# A nanobody against the arginine-bearing face of CopC

An arginine stands on a β-strand of the copper resistance protein CopC, from a Gemmatimonadaceae bacterium, with a methionine and a valine close by. This mix of positive charge and nonpolar surface is the site a 122-residue nanobody is modelled against. All structures and binding outcomes here are computed, and none has been measured.

Target sequence: MRRRLLTRLAGVTLLASLPVVTFAAARHLKLIRSEPLANAHLTASPTTVKLWFTQRPELTVTSIKVKSGTGTTAVERALAPLARAAAANSPITAPVGAALAPGHYEVVWRTMARDGHVLNGVIPFDVGAAH

Starting nanobody: QVQLQESGGGLVQAGGSLRLSCAASGRTLNGFAVGWFRQAPGKEREFVAAVVMSVGKTYNADSVKGRFTISRDNAKNTVSLQMNSLKPEDTAVYYCAALDLNPTDSATWDYWGQGTQVTVSS

A model of the two together, with the target as the first chain:
């Protein structure tokens, strides 16, 4: 009854240690995760960009754009409107709009922490030819 | 492209008040967040307060919350900082800064004023 429950409790215990990460994450504004992932090779254009941050930066001070690389028709598109669900750890989301043609692209983002520090970053990805 | 000029600094007794003003030229501030930073001798520059010019959303550092009020005037292209209940630790050079809310590559606030001195004596 017995030993199988202990194995599951050990797995749940690892999840319960996430509070330590919460304390460390609150100290500095950082990008934790993105969709698309950095260096992703997508088979189709993304419809949405998602950015997860260690803090909850305000949408009003956040900007997201998509840029194309050289050798592709230049695209530079500010993404709007930005949104975020109320749940903790929800990403900032932005619609891509018109589908991106096959090519190399970058998500370029900037935001501001509550302490006035500005952070920015670049998330490269590719869109391949759709089948 | 944007030039920022602070005014209203000076010497004041502890418990007193000052009002700083920041005037912009070159471009309207409507697409910016505009804020105040301060730097005391031997300390790093720290954030004080900011306002998003288009919608009026404000931010305040915890150290000044309840004592300082930032306000905007889009028609005059200005931002003001009302500083009440001043303490000696508020002594610093206060800088106006503007953050372009259109996408940019910069990791810093885009434009800075030259600063105005605030000295709070006990």
């Amino acid at each position: 009854m017995r030993r199988r429950l202990l194995t599951r409790l050990a797995g749940v215990t690892l999840l319960a240690s996430l509070p330590v990460v919460t304390f460390a994450a609150a100290r500095h504004l950082k990008l934790i995760r993105s969709e698309p992932l950095a260096n992703a090779h997508l088979t189709a254009s993304p419809t949405t960009v998602k950015l997860w941050f260690t803090q909850r930066p305000e949408l009003t001070v956040t900007s997201i754009k998509v840029k194309s690389g050289t050798g592709t028709t230049a695209v530079e598109r500010a993404l709007a409107p930005l949104a975020r669900a109320a749940a903790a750890n929800s990403p900032i989301t932005a619609p891509v709009g018109a589908a991106l043609a096959p090519g190399h692209y970058e998500v370029v983002w900037r935001t501001m922490a509550r302490d006035g520090h500005v952070l920015n970053g670049v998330i490269p990805f590719d869109v391949g030819a759709a089948h | 492209q944007v030039q920022l000029q602070e005014s209203g600094g000076g010497l004041v007794q502890a418990g007193g008040s000052l009002r700083l003003s920041c005037a912009a030229s070159g471009r309207t501030l409507n697409g910016f967040a505009v804020g105040w930073f301060r730097q005391a001798p031997g300390k790093e520059r720290e954030f004080v307060a900011a306002v998003v010019m288009s919608v009026g959303k404000t931010y305040n550092a915890d150290s000044v919350k309840g004592r300082f009020t930032i306000s905007r005037d889009n028609a005059k292209n200005t931002v003001s900082l009302q500083m009440n209940s001043l303490k000696p630790e508020d002594t610093a050079v206060y800088y106006c800064a503007a953050l372009d809310l259109n996408p940019t590559d910069s990791a810093t606030w885009d434009y800075w004023g030259q600063g105005t001195q605030v000295t709070v004596s006990s």

Numbering runs sequentially along each chain, not by an antibody scheme. The binder's CDR3 covers the target's R110, M112 and V118, CDR2 meets the target loop around E58, and framework residue F47 rests against the target's D115 and G116. Each candidate carries replacements in the binder and is compared with the template, the best design up to that point.

## CDR3 and CDR2 across the site

L99T+T104N alters two CDR3 residues: L99 lies against the target's R110, M112 and V118, and T104 hydrogen-bonds to R110. The pair is likely a major setback. No reliable binding pose emerges. Losing leucine's nonpolar bulk could be responsible, but the two effects cannot be separated.

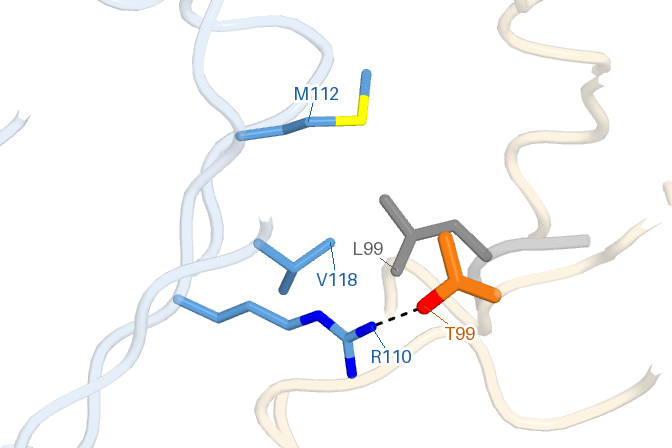
L99T beside target R110, M112 and V118, with the old side chain gray, the new one orange and target residues blue. In every panel, a dashed line is a polar contact in that particular model; the text counts only contacts that most of the models share.

V52L lengthens a CDR2 side chain that only grazes the target's T60 and V61. Following it, the binder is predicted to bind much more weakly. The leucine sits more fully against both residues, so the contacts do not explain the loss; there may be too little room for it.

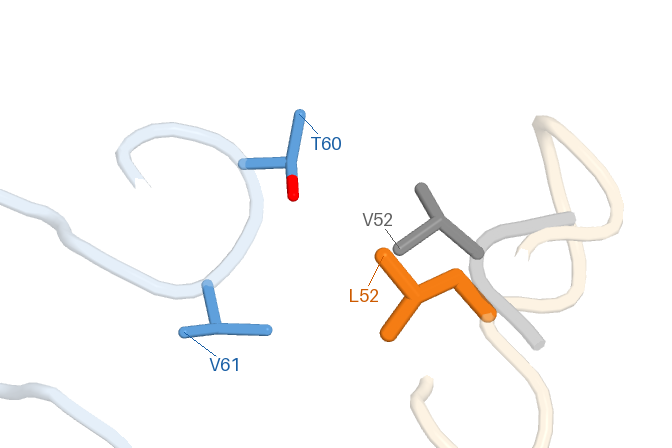
V52L with target T60 and V61.

L101E puts an acid in place of the CDR3 leucine that leans on the target's V61. With it, the binder's predicted hold loosens sharply. The complex can no longer be modelled with confidence, plausibly because a carboxylate pays to shed water and gets little back from a valine.

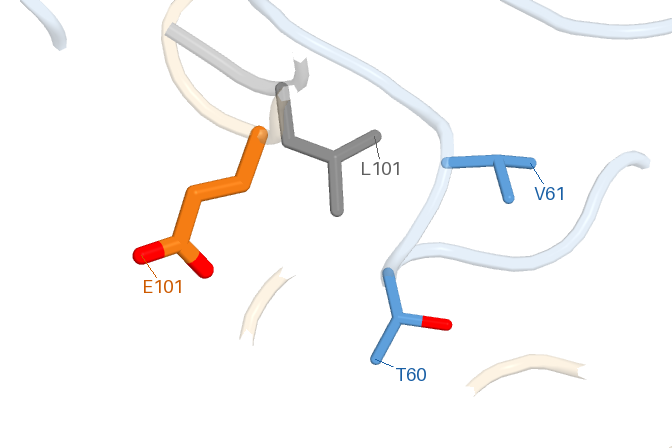
L101E with target T60 and V61.

Y59R replaces the CDR2 tyrosine that spans the target's E58, V61 and M112. It is likely a setback for binding. The arginine forms a salt bridge with E58, but leaves V61 and M112 and comes close to the target's positive R114. Despite some new packing by other binder residues, the charge pair seems a poor exchange for the ring's broad surface.

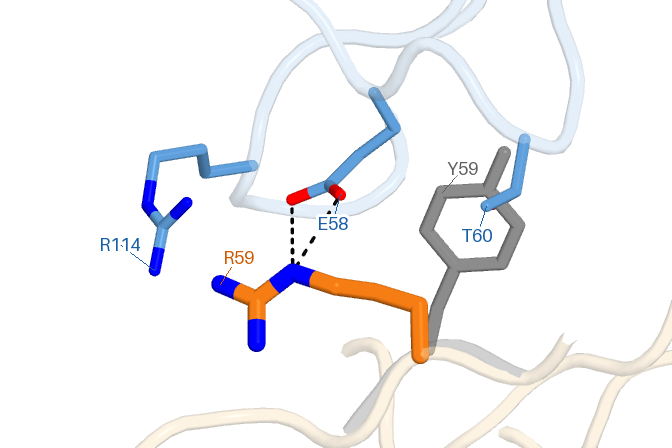
Y59R with target E58, T60 and R114, the old binder superposed on the new pose.

L99K+P103N changes the leucine over the target's R110, M112 and V118, together with the proline against its S63 and K65. Following these replacements, computed binding is much weaker, and no dependable pose is found. Lysine would bring positive charge beside R110 and, like threonine earlier, make a nonpolar contact more polar, though P103N may share the blame.

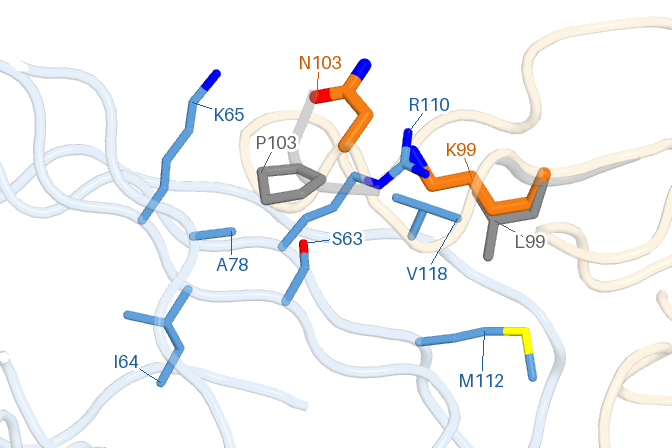
L99K+P103N superposed on the earlier pose, with target S63, K65, R110, M112 and V118.

## The middle of CDR3 and its neighbours

N102R+A107P involves two lightly engaged residues: N102 brushes the target's S63 and R110, and A107 its V118 and N120. With this pair, the predicted hold tightens, and the candidate becomes the template. R102 only skims S63 and P107 touches as lightly as the alanine did, so contacts offer little explanation. Proline may stiffen the loop in a useful shape, but neither replacement is tested alone.

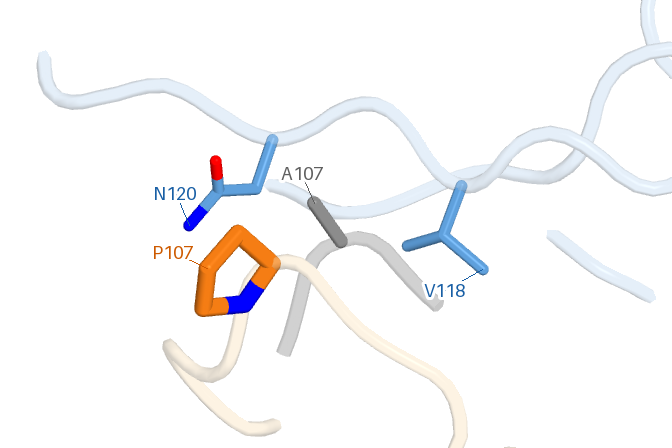
A107P with target V118 and N120.

Y59H+P107G shrinks the tyrosine, now against the target's E58, M112 and R114, and removes the proline near V118 and N120. The combination is likely a step backward. Histidine keeps E58 and M112 but not R114, glycine remains a marginal contact, and the binder's L99 slips off M112. A smaller ring, a more flexible loop, or both could account for it.

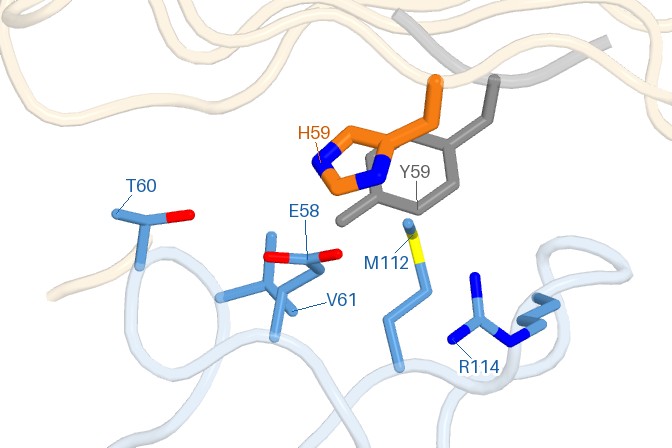
Y59H with target E58, T60, V61, M112 and R114.

P103T replaces the proline resting against the target's S63, K65 and A78. Following it, the binder is predicted to bind much more strongly, and this becomes the template. T103 hydrogen-bonds to the target's R110 through both backbone and side-chain contacts. The binder's R102 and T104 gain backbone hydrogen bonds to the target's K65 and N120 respectively, and P107 settles against N120. Threonine offers a hydroxyl and a backbone NH that proline lacks, and probably lets the loop rearrange along the strands.

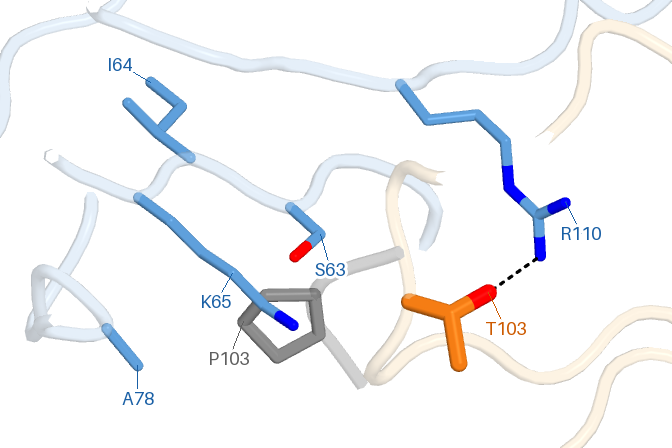
P103T with target S63, I64, K65, A78 and R110.

D100E adds a methylene to a residue that makes a backbone hydrogen bond to the target's R110. With it, the modelled hold loosens. That bond survives, but the binder's R102 loses its bond to the target's K65, and V55 in CDR2 leaves the target's T60. Since the charge is unchanged, aspartate's short reach may be what supports the loop.

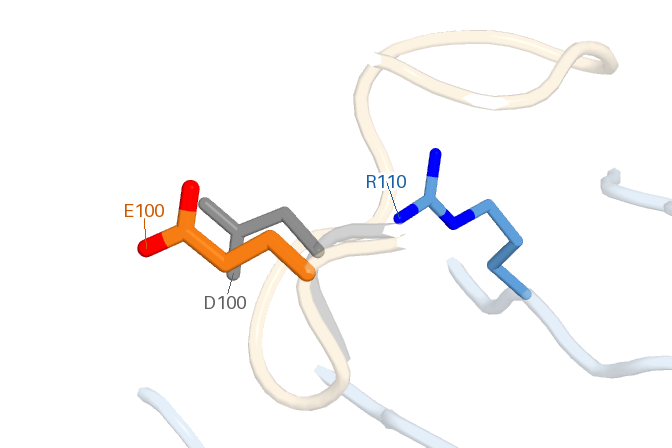
D100E with target R110.

Y59N+T104S trims two side chains. Y59 covers the target's E58, M112 and R114, while T104 now nestles among its S63, K65, V108, W109 and R110. The pair is likely a severe setback, and it yields no trustworthy pose. Losing the aromatic ring or the threonine's methyl group could each leave a gap.

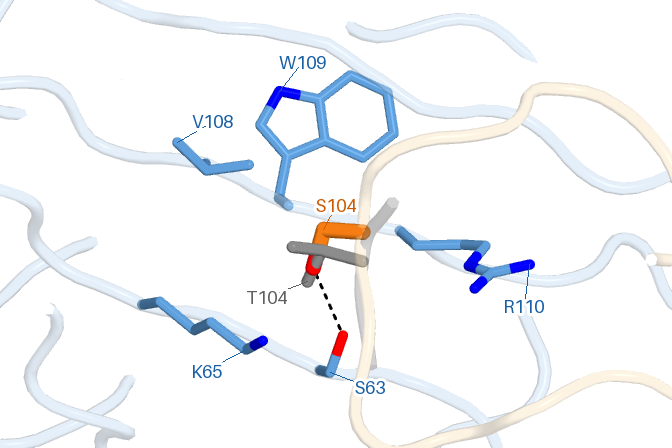
T104S with target S63, K65, V108, W109 and R110.

V52L+D105Y combines leucine at the light contact with the target's T60 and V61 and removal of an aspartate that sits near the target's acidic E76 and makes a backbone hydrogen bond to N120. Following both, predicted binding is much weaker. Y105 keeps the bond and ends the like-charge approach, while L52 meets V61 and the binder's V55 loses T60. V52L was costly alone on an earlier template, so the tyrosine's own effect is unclear.

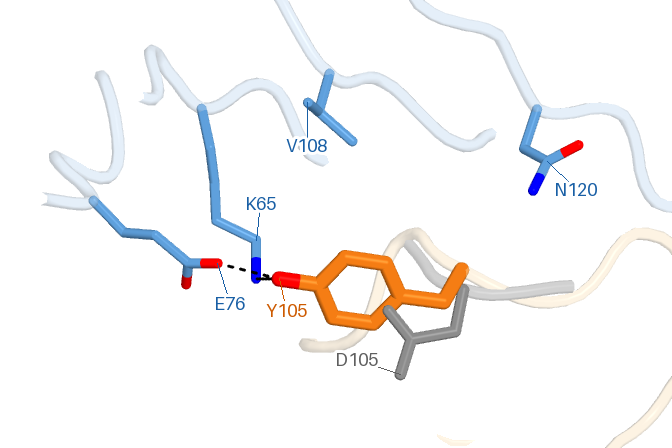
D105Y with target K65, E76, V108 and N120, the old binder superposed on the new pose.

## The CDR3 turn beside the target's N120

P107H exchanges the proline against the target's N120 for a larger, polar ring. With it, the computed hold loosens greatly. Histidine makes only glancing contact with V118 and N120. New backbone bonds appear elsewhere, but the binder's L99, D100 and T104 all lose contacts with the target's R110. Proline's restraint on the backbone may therefore matter well beyond its own contact.

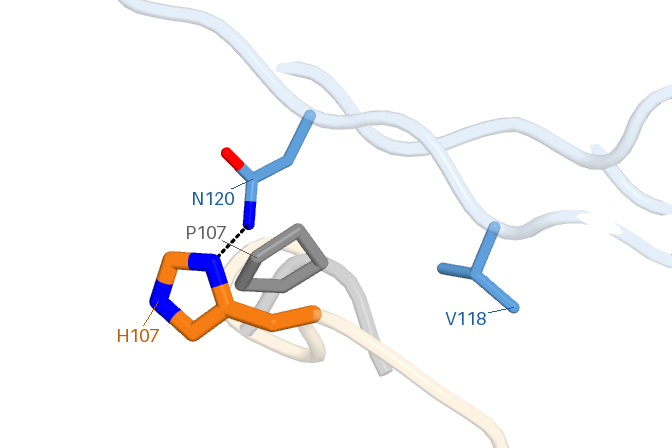
P107H with target V118 and N120.

P107R+D110L changes that proline beside the target's N120 and the binder's D110, which forms a salt bridge with the target's R110. This is likely a large setback. R107 still lies against N120, but L110 finds no lasting partner, and the binder's L99 leaves R110 and M112. New polar contacts, including a salt bridge from the binder's K57 to the target's E58, apparently cannot offset losing both the proline and the acid.

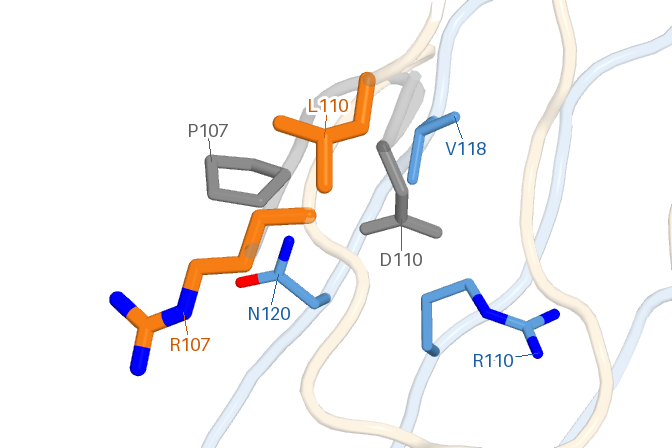
P107R+D110L with target R110, V118 and N120.

Y59Q+P107L replaces the tyrosine over the target's E58, M112 and R114 and the proline at its N120. Following these replacements, the binder is expected to bind far more weakly. Glutamine hydrogen-bonds to E58 but gives up the tyrosine's other partners, leucine hardly reaches V118 and N120, and the binder's L99 loses M112. As with Y59R, a polar link to E58 seems insufficient, although the missing proline could also explain the result.

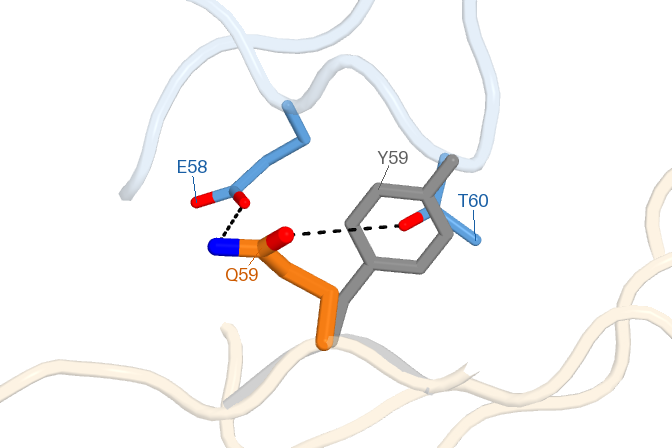
Y59Q with target E58 and T60, the old binder superposed on the new pose.

S106F+P107T alters a serine with a backbone hydrogen bond to the target's R110 and the adjacent proline against N120. With these, the predicted hold slackens markedly. F106 keeps the backbone bond, T107 shifts to the target's L119, and the binder's T108 loses its backbone bond to R110. Added bulk, loss of the proline, or both may distort the turn.

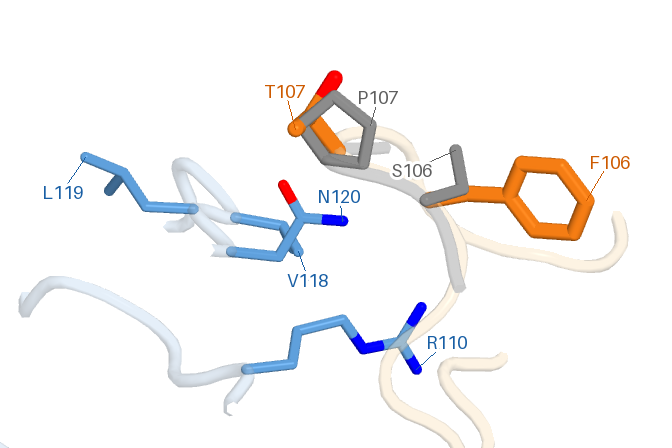
S106F+P107T with target R110, V118, L119 and N120.

## The two ends of CDR3

D100R reverses the charge of the residue that is backbone-bonded to the target's R110. It is likely a major setback. The bond persists, but the contacts lost with D100E go again, as does the bond from the binder's D105 to the target's N120, despite new links to the target's S63 and E58. Both longer side chains seem to disturb the loop, and positive charge near R110 may add to the cost.

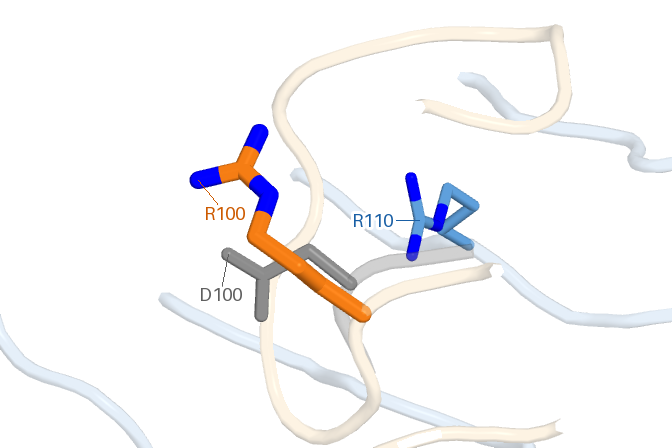
D100R with target R110.

W109M replaces the binder's tryptophan, which lies across the target's M112 and V118 and hydrogen-bonds to the backbone of G116. Following it, predicted binding is much weaker, with no convincing pose. Methionine is nonpolar too, but lacks the flat surface and ring NH that this spot probably requires.

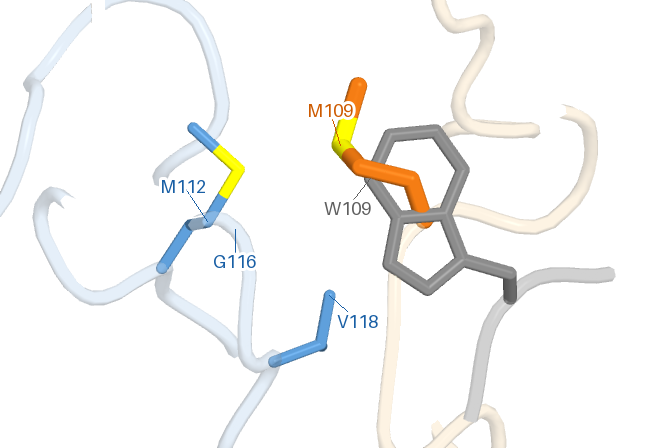
W109M with target M112, G116 and V118.

## The interface as a whole

The best design carries N102R+P103T+A107P. It is predicted to bind much more strongly than the starting nanobody, and its interface is modelled with confidence.

Final nanobody: QVQLQESGGGLVQAGGSLRLSCAASGRTLNGFAVGWFRQAPGKEREFVAAVVMSVGKTYNADSVKGRFTISRDNAKNTVSLQMNSLKPEDTAVYYCAALDLRTTDSPTWDYWGQGTQVTVSS

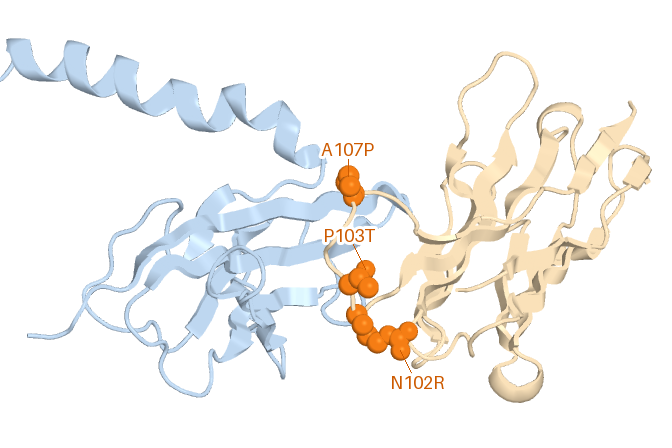
The final complex, with the target pale blue, the binder pale orange and side chains that differ from the start as orange spheres.

The predictions favor a CDR3 that surrounds the target's R110 with hydrogen-bonding partners, from the binder's D100, T103, S106 and T108, and offers it an acid at D110. Threonine at binder position 103 is the best-supported gain. Aspartate suits position 100 better than either longer residue tried, and proline suits 107, probably by shaping the turn. R102 and T104 reach the target's K65 and N120, though their individual contributions are not isolated.

Beside this polar network, the models favor nonpolar cover: the binder's W109 and L99 over the target's M112 and V118, L101 against V61, and the Y59 ring across E58, M112 and R114. The evidence for L99, like that for D110, comes only from paired replacements. The predictions argue against charge at binder position 101, positive charge at 100, enlarging V52 to leucine, and trading either aromatic ring for a slimmer side chain, even one that gains a salt bridge.